# Mutating a nanobody against a Streptomyces toxin domain

The target is a polymorphic toxin type 24 domain-containing protein from Streptomyces, possibly just one domain of it.

Target sequence: MPWCGIDLSSATPHSGRFPNSAKPNEVLVRGKHDGSVTAYAVYDDQGLPIKRVDVDPDSKPHGGVPAPHVLETTRNVNPKTGQTFLTWKKMPRPARPDELPQ

Starting nanobody, numbered sequentially along the chain: QVQLQESGGGLVQAGGSLRLSCAASGHTSSIKLMGWFRQAPGKEREFVGAISFLFDTTSYADSVKDRFTISRDNAKNTVYLEMNNLKPEDTAVYYCAAANRLSTKIRSEGIYAYWGQGTQVTVSS

The two are predicted to dock like this:
Amino acid sequence: MPWCGIDLSSATPHSGRFPNSAKPNEVLVRGKHDGSVTAYAVYDDQGLPIKRVDVDPDSKPHGGVPAPHVLETTRNVNPKTGQTFLTWKKMPRPARPDELPQ
Amino acid sequence: QVQLQESGGGLVQAGGSLRLSCAASGHTSSIKLMGWFRQAPGKEREFVGAISFLFDTTSYADSVKDRFTISRDNAKNTVYLEMNNLKPEDTAVYYCAAANRLSTKIRSEGIYAYWGQGTQVTVSS
């Protein structure tokens, strides 16, 4: 079968907290001192965050959900103005296999 | 796509030093991580150390920490393993390996897509 995990080979390294905005369609990746990947963040075509995936199973649980887990935004439309805006979901979810690196 | 060639192995007395080289050719811009592994006779191949090109970090197996150093040429085609204070138990075939993908498990052989043929290091008493 083809590989179903995410390919982070084009991701940009980042240290520290992931920013609230980035270049359009950017993927930022964070690692440990040993060079292993711990997390990545995905940004939309406006440079706004879509999700953060904590991929290291040894990372701290978030809201009681163990890693690997995903914190993600929801896209909403203001019915009066038609404008799209993002909100962060309160609870993470478990990561899907296609969201994890090999 | 990527070819790796180790060199610099040989016979050295205990306490001595060697520097191994791993020259990469082909699509080298895709390489994110390079590792060194070794296999002694009758033993399984074991992790020695790695250098992450993406995060600019190095890591080492406990058995070689403080004696071995991994570095790279600024042109990014060659990685070195400098081995100091060598011991007879360091005797092995040393392999260079490269990964073009990021992983949570950099010490595992399975994440390295490209391998060299190996170079023999023999440390005599």

All structures and outcomes here come from computed predictions of the interface, not from measurements of binding.

## Step 1: T57→V/I106→V

The starting binder has no reliable pose, so T57 in CDR2 and I106 in CDR3 have no known contacts. What do two valines do?

Prediction: The variant is superior by the score and becomes the baseline. V57 packs against target H33, and V106 against target D34, G35 and S36. Compact nonpolar side chains may suit this loop, though neither mutation is tested alone.

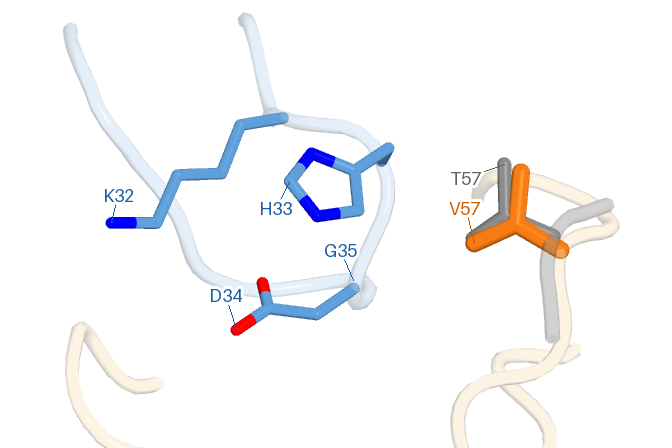
T57→V beside target H33 and D34, with the old side chain gray, the new one orange and target residues blue. Dashes in these pictures mark polar contacts in a single prediction; the discussion ignores those that don't recur across predictions.

## Step 2: S52→L/R101→Y

S52 in CDR2 grazes target G35, and R101 in CDR3 rests on target D7. How do leucine and tyrosine compare?

Prediction: The variant is far inferior by the score, with no reliable pose. Leucine may crowd the target loop, and tyrosine gives up a charge complementary to D7.

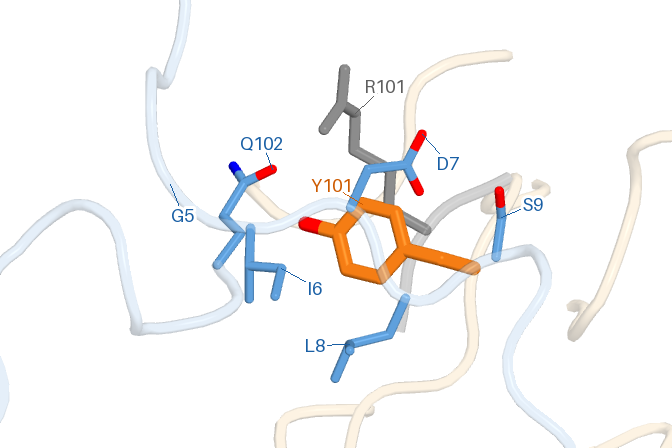
R101→Y near target D7 and L8, overlaid on the baseline pose.

## Step 3: S59→D/R101→G

Binder S59 packs on target D34, and R101 on target D7. What follows from adding an acid and removing the arginine?

Prediction: The score is essentially unchanged, and the baseline stays. D59 still packs on D34 despite their like charges, G101 makes no lasting contact, and binder T104 loses its backbone hydrogen bond to target S36. Arginine seems dispensable here, although the contacts do not explain this tolerance.

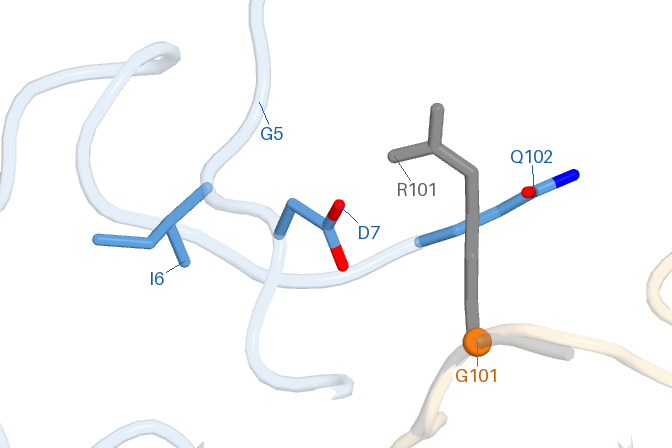
R101→G near target I6 and D7.

## Step 4: S59→D/N100→D

Binder S59 lies against target D34, while N100 in CDR3 brushes target S9. What about aspartate at both?

Prediction: The effect is about neutral, so neither is kept. D100 still brushes S9, D59 sits near the like-charged D34, and binder T104 again loses its bond to target S36. Exposure to water might soften the repulsion.

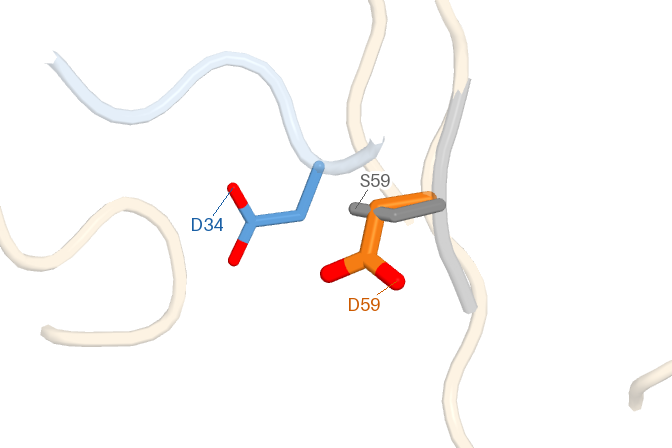
S59→D beside target D34.

## Step 5: S52→P/L102→N

Binder S52 just reaches target G35, and L102 in CDR3 packs on target L8, V29 and V37. How do proline and asparagine fare?

Prediction: They are expected to hurt badly, and the pose becomes uncertain. A polar amide probably suits that hydrophobic patch poorly, and proline may distort CDR2.

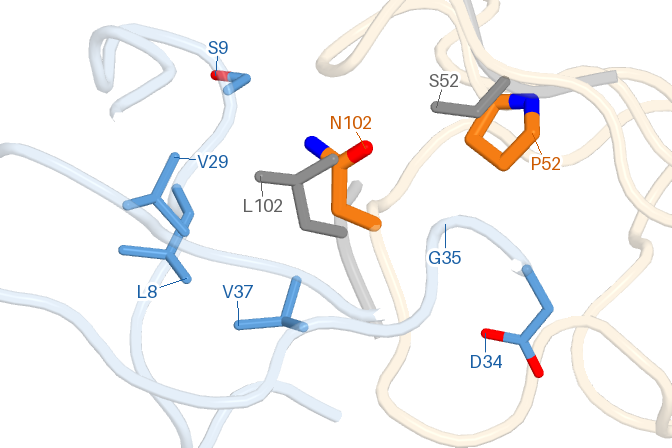
L102→N and S52→P near target L8, V29, G35 and V37.

## Step 6: S52→A/S59→R/I111→Y

Binder S52 grazes target G35, S59 packs on target D34, and I111 in CDR3 brushes target Q102. What happens when all three change?

Prediction: The predicted effect is strongly negative, leaving no dependable pose. Arginine's possible attraction to D34 brings no rescue. Alanine cannot crowd its neighbors, so if position 52 is responsible, the missing hydroxyl may matter.

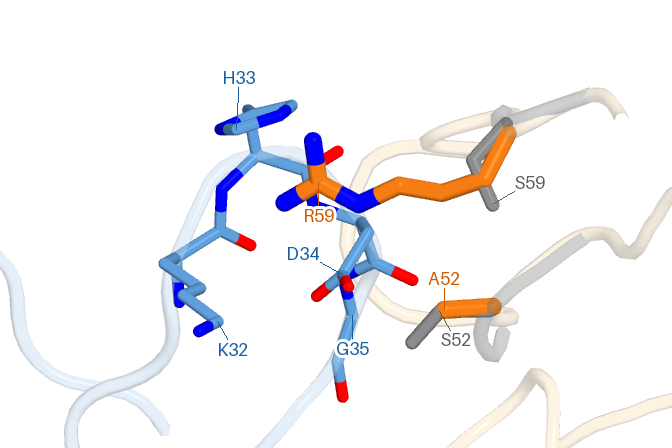
S59→R and S52→A near target D34 and G35, overlaid on the baseline pose.

## Step 7: L54→S/N100→S/K105→R

L54 in CDR2 packs on target P13, while N100 and K105 in CDR3 lightly touch target S9 and S36, respectively. Where do two serines and an arginine lead?

Prediction: The predicted effect is positive, and all three enter the baseline. S54 now only grazes P13, S100 still brushes S9, and R105 lightly reaches both S36 and target Q102. These faint contacts do not explain the gain.

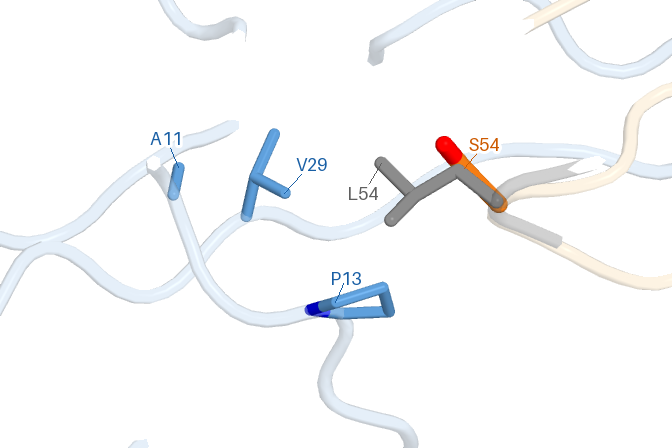
L54→S near target A11, P13 and V29.

## Step 8: L102→F/S103→G/T104→P

Binder L102 packs on target L8, V29 and V37. S103 hydrogen-bonds to the backbones of target V37 and Q102. T104 uses its backbone to bond with target S36 and Q102, and packs on target V55. What does rewriting this stretch do?

Prediction: It is expected to hurt greatly, and no trustworthy pose remains. Proline lacks a backbone NH and glycine adds flexibility, so the hydrogen-bond network plausibly unravels.

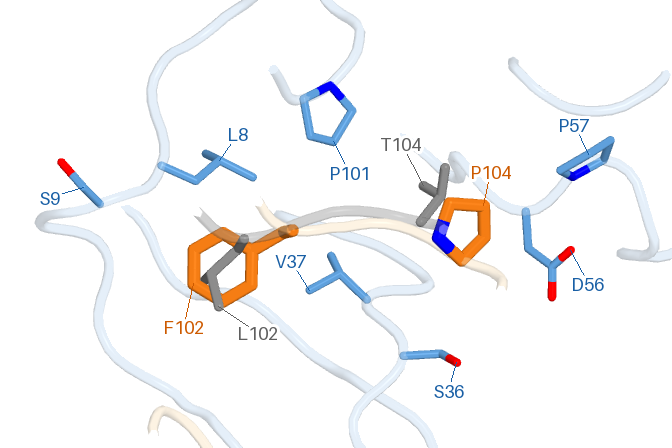
T104→P and L102→F near target L8, S36 and V37.

## Step 9: F55→W/S103→G

F55 in CDR2 covers target P13, V29, R30, G31, G35 and V37. Binder S103 bonds to the backbones of target V37 and Q102. What do tryptophan and glycine offer?

Prediction: The variant is inferior by the score. W55 gains a hydrogen bond to the backbone of target H14 but leaves V37, and binder S54 packs on P13. G103 keeps the V37 bond, yet Q102 loses its contacts with binder positions 103, 104, 110 and 111. Releasing the target's C-terminus probably outweighs the gains.

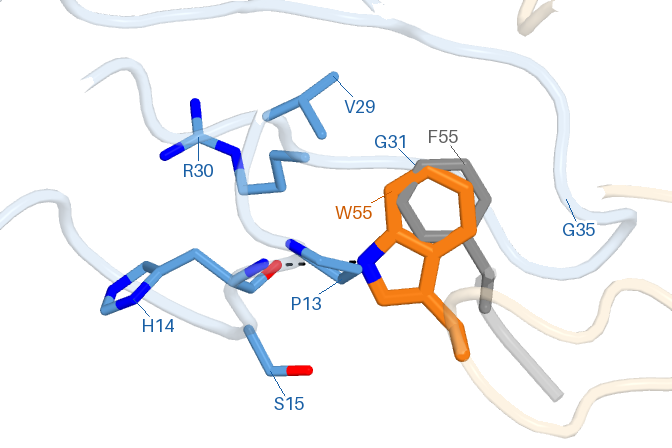
F55→W among target P13, H14, V29 and G31.

## Step 10: F55→W/V57→Q/R105→N

Binder F55 lies across the target's V29–G31 strand, V57 packs on target H33, and R105 brushes target S36 and Q102. How does tryptophan fare with two amides?

Prediction: This combination is far inferior by the score and has no reliable pose. Tryptophan retains a pose in step 9, so the amides likely contribute.

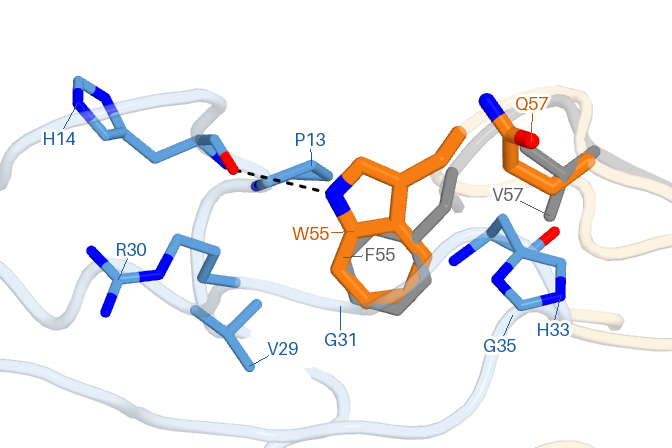
F55→W and V57→Q near target P13, V29 and H33.

## Step 11: S52→F/F55→W

Binder S52 and F55 both reach target G35, the serine only faintly. What comes of enlarging both?

Prediction: A large negative effect is predicted, with the pose unresolved. Two bulky rings may compete for space beside the same target loop.

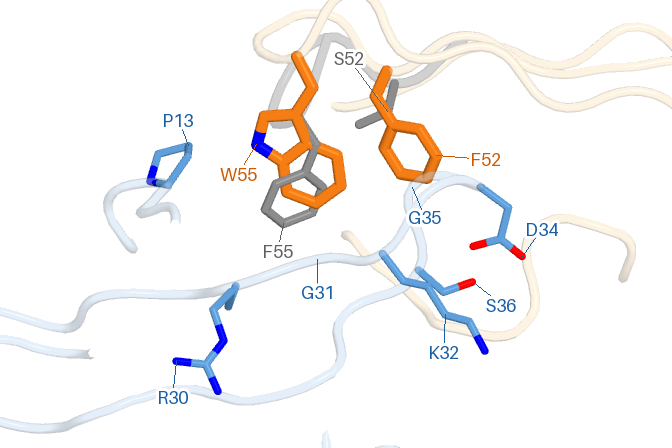
F55→W and S52→F near target P13, G31 and G35, overlaid on the baseline pose.

## Step 12: F55→I/V106→R

Binder F55 spans the target surface from P13 to V37, and V106 packs on target D34, G35 and S36. How do isoleucine and arginine compare?

Prediction: The pair is expected to hurt severely, and the pose is no longer dependable. Isoleucine lacks a broad flat face, and arginine may be too long for valine's place, despite the nearby acid.

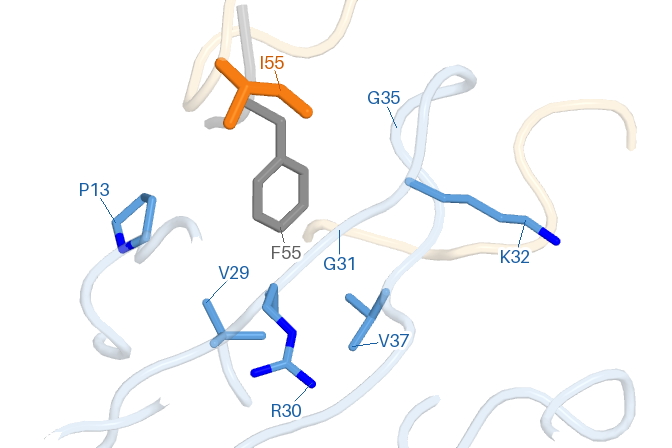
F55→I near target P13, V29 and V37, overlaid on the baseline pose.

## Step 13: F55→A/L102→V

Binder F55 and L102 both pack on target V29 and V37. What if both shrink?

Prediction: The predicted effect is sharply negative, with no convincing pose. Trimming both probably leaves their shared hydrophobic patch poorly covered.

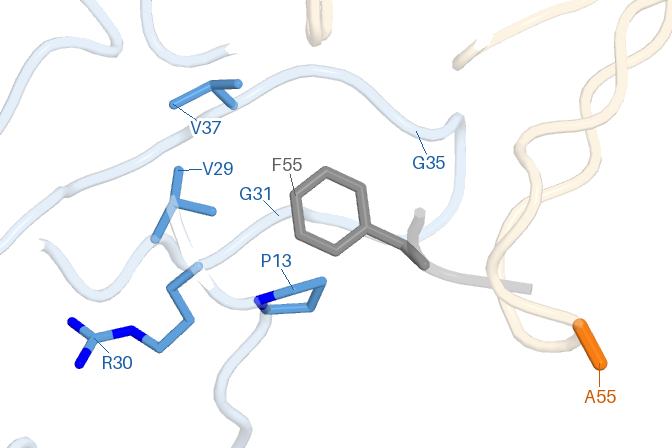
F55→A near target P13, V29 and V37, overlaid on the baseline pose.

## Step 14: K32→R/S52→T

The binder's K32, in CDR1, packs on target S9 and hydrogen-bonds to its backbone. Binder S52 grazes target G35. What do two conservative mutations do?

Prediction: They are expected to hurt greatly, leaving the pose uncertain. Threonine keeps a hydroxyl, so that group alone may not suffice at 52, though arginine could also be responsible.

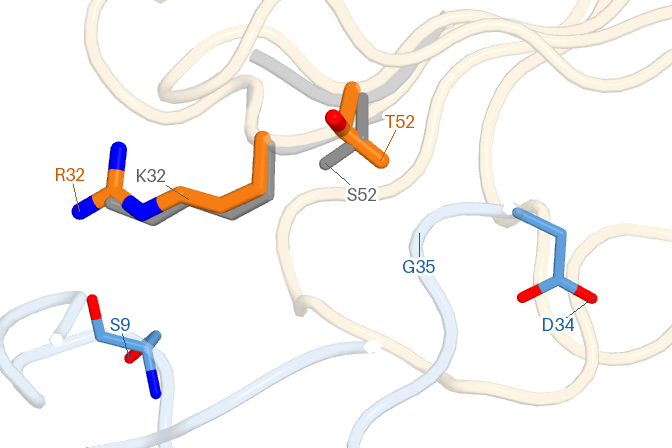
K32→R and S52→T near target S9 and G35, overlaid on the baseline pose.

## Step 15: S52→Y/V57→T

Binder S52 skims target G35, and V57 rests on target H33. What about tyrosine together with the original threonine?

Prediction: The result is far inferior by the score, without a reliable pose. Every variant replacing S52 shares this fate, suggesting a need for serine's particular size and polarity, but each also carries other mutations.

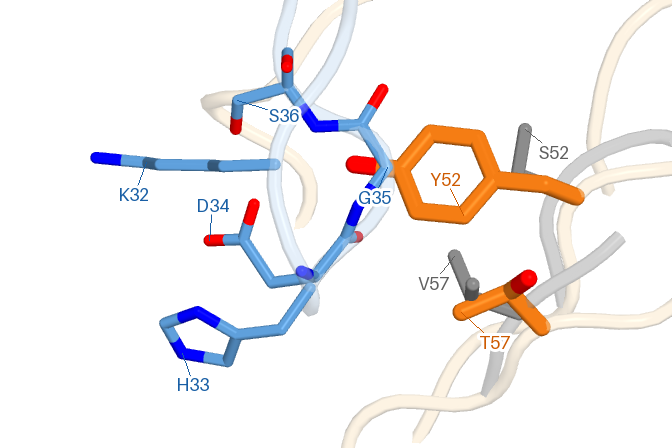
V57→T and S52→Y near target H33 and G35, overlaid on the baseline pose.

## Step 16: S54→T/F55→L

Binder S54 brushes target P13, while F55 covers P13 and the target's V29–G31 strand. How do threonine and leucine fare?

Prediction: The predicted effect is heavily negative, and the pose is unsettled. Position 54 accepts both leucine and serine, so losing the ring at 55 is the likelier cause.

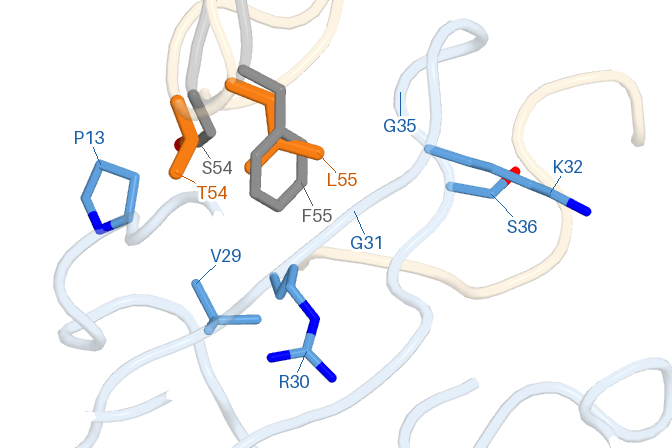
F55→L and S54→T near target P13, V29 and G31.

## Step 17: F55→M/S59→P

Binder F55 lies over target V29–G31, and S59 against target D34. What follows from flexible methionine and rigid proline?

Prediction: This variant is much inferior by the score and lacks a dependable pose. Methionine may fail to reproduce the ring's flat packing, and proline could disturb the binder's backbone.

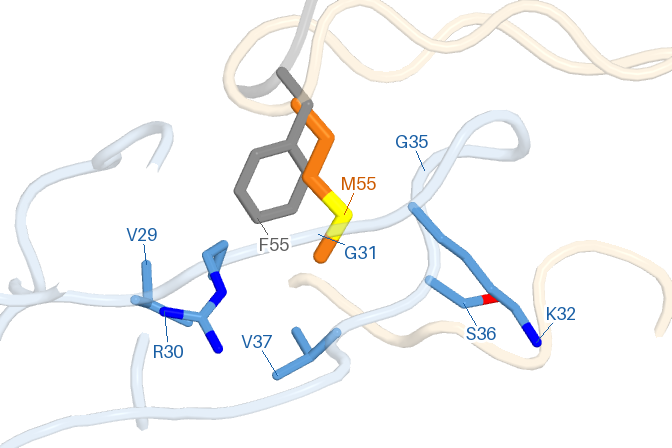
F55→M near target V29, G31 and V37, overlaid on the baseline pose.

## Step 18: S54→F/T104→S

Binder S54 grazes target P13. Binder T104 makes backbone hydrogen bonds to target S36 and Q102 and packs on target V55. What if the first grows and the second shrinks?

Prediction: The pair is expected to help and joins the baseline. F54 packs on target A11, T12, P13 and V29, while S104 keeps the backbone bonds but leaves V55. Binder V57 loses target H33, and L102 loses V29. The ring's wider coverage plausibly outweighs these losses, though its effect is not isolated.

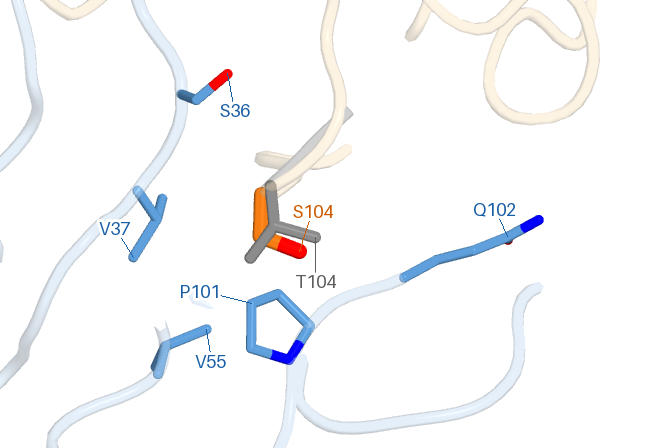
T104→S near target S36, V55 and Q102.

## Step 19: L102→Y/S103→I

Binder L102 packs on target L8 and V37, and S103 bonds to the backbones of target V37 and Q102. What do larger side chains do here?

Prediction: The effect is negative, so the baseline stands. Y102 moves to target W3 and Q102, while I103 takes over L8 and V37 without serine's bonds. Binder S104 switches its backbone bond from Q102 to V37, suggesting that CDR3 slips by one residue. Binder S59 gains a bond to target D34's backbone, but F54 loses target T12 and V106 its packing on target S36.

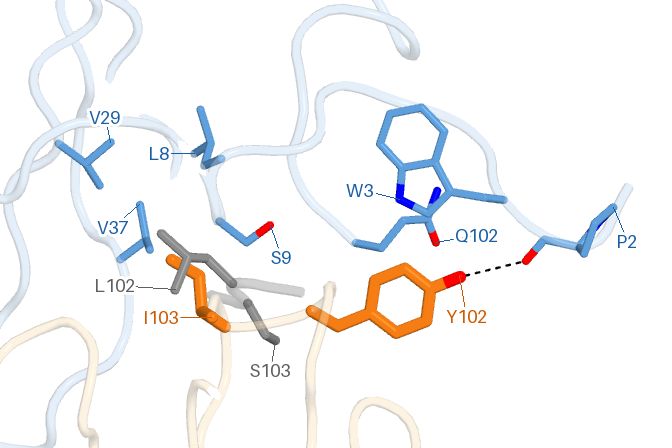
S103→I and L102→Y near target W3, L8, V37 and Q102.

## What this target wants from a binder

The best design comes from step 18 and carries L54→F/T57→V/N100→S/T104→S/K105→R/I106→V. It is far superior to the start by the score, and its predicted interface is confident.

Final sequence: QVQLQESGGGLVQAGGSLRLSCAASGHTSSIKLMGWFRQAPGKEREFVGAISFFFDVTSYADSVKDRFTISRDNAKNTVYLEMNNLKPEDTAVYYCAAASRLSSRVRSEGIYAYWGQGTQVTVSS

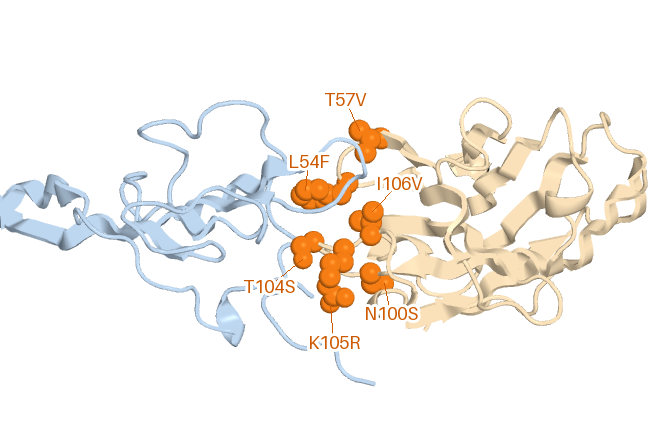
The final complex, with the target pale blue, the binder pale orange and side chains that differ from the start as orange spheres.

The predictions favor phenylalanines at binder positions 54 and 55, covering target A11–P13 and V29–G31, with leucine at 102 against target L8 and V37. They favor small polar residues at 103 and 104, where the serines hydrogen-bond with target S36, V37 and Q102, largely through the backbone. Compact V106 fits against target D34–S36, and binder G110 and I111 help hold the target's terminal Q102.

Around the edge, binder K32 meets target S9, and R101 forms a salt bridge with target D7 and packs on target W3. Positions 59, 100 and 101 appear more forgiving, since some mutations there leave the score about level.

The predictions argue against replacing S52, F55, L102 or S103, putting proline in the contact loops, or adding arginine at 59 or 106 merely because target D34 is near. Because every step combines mutations, these preferences for individual positions remain inferences.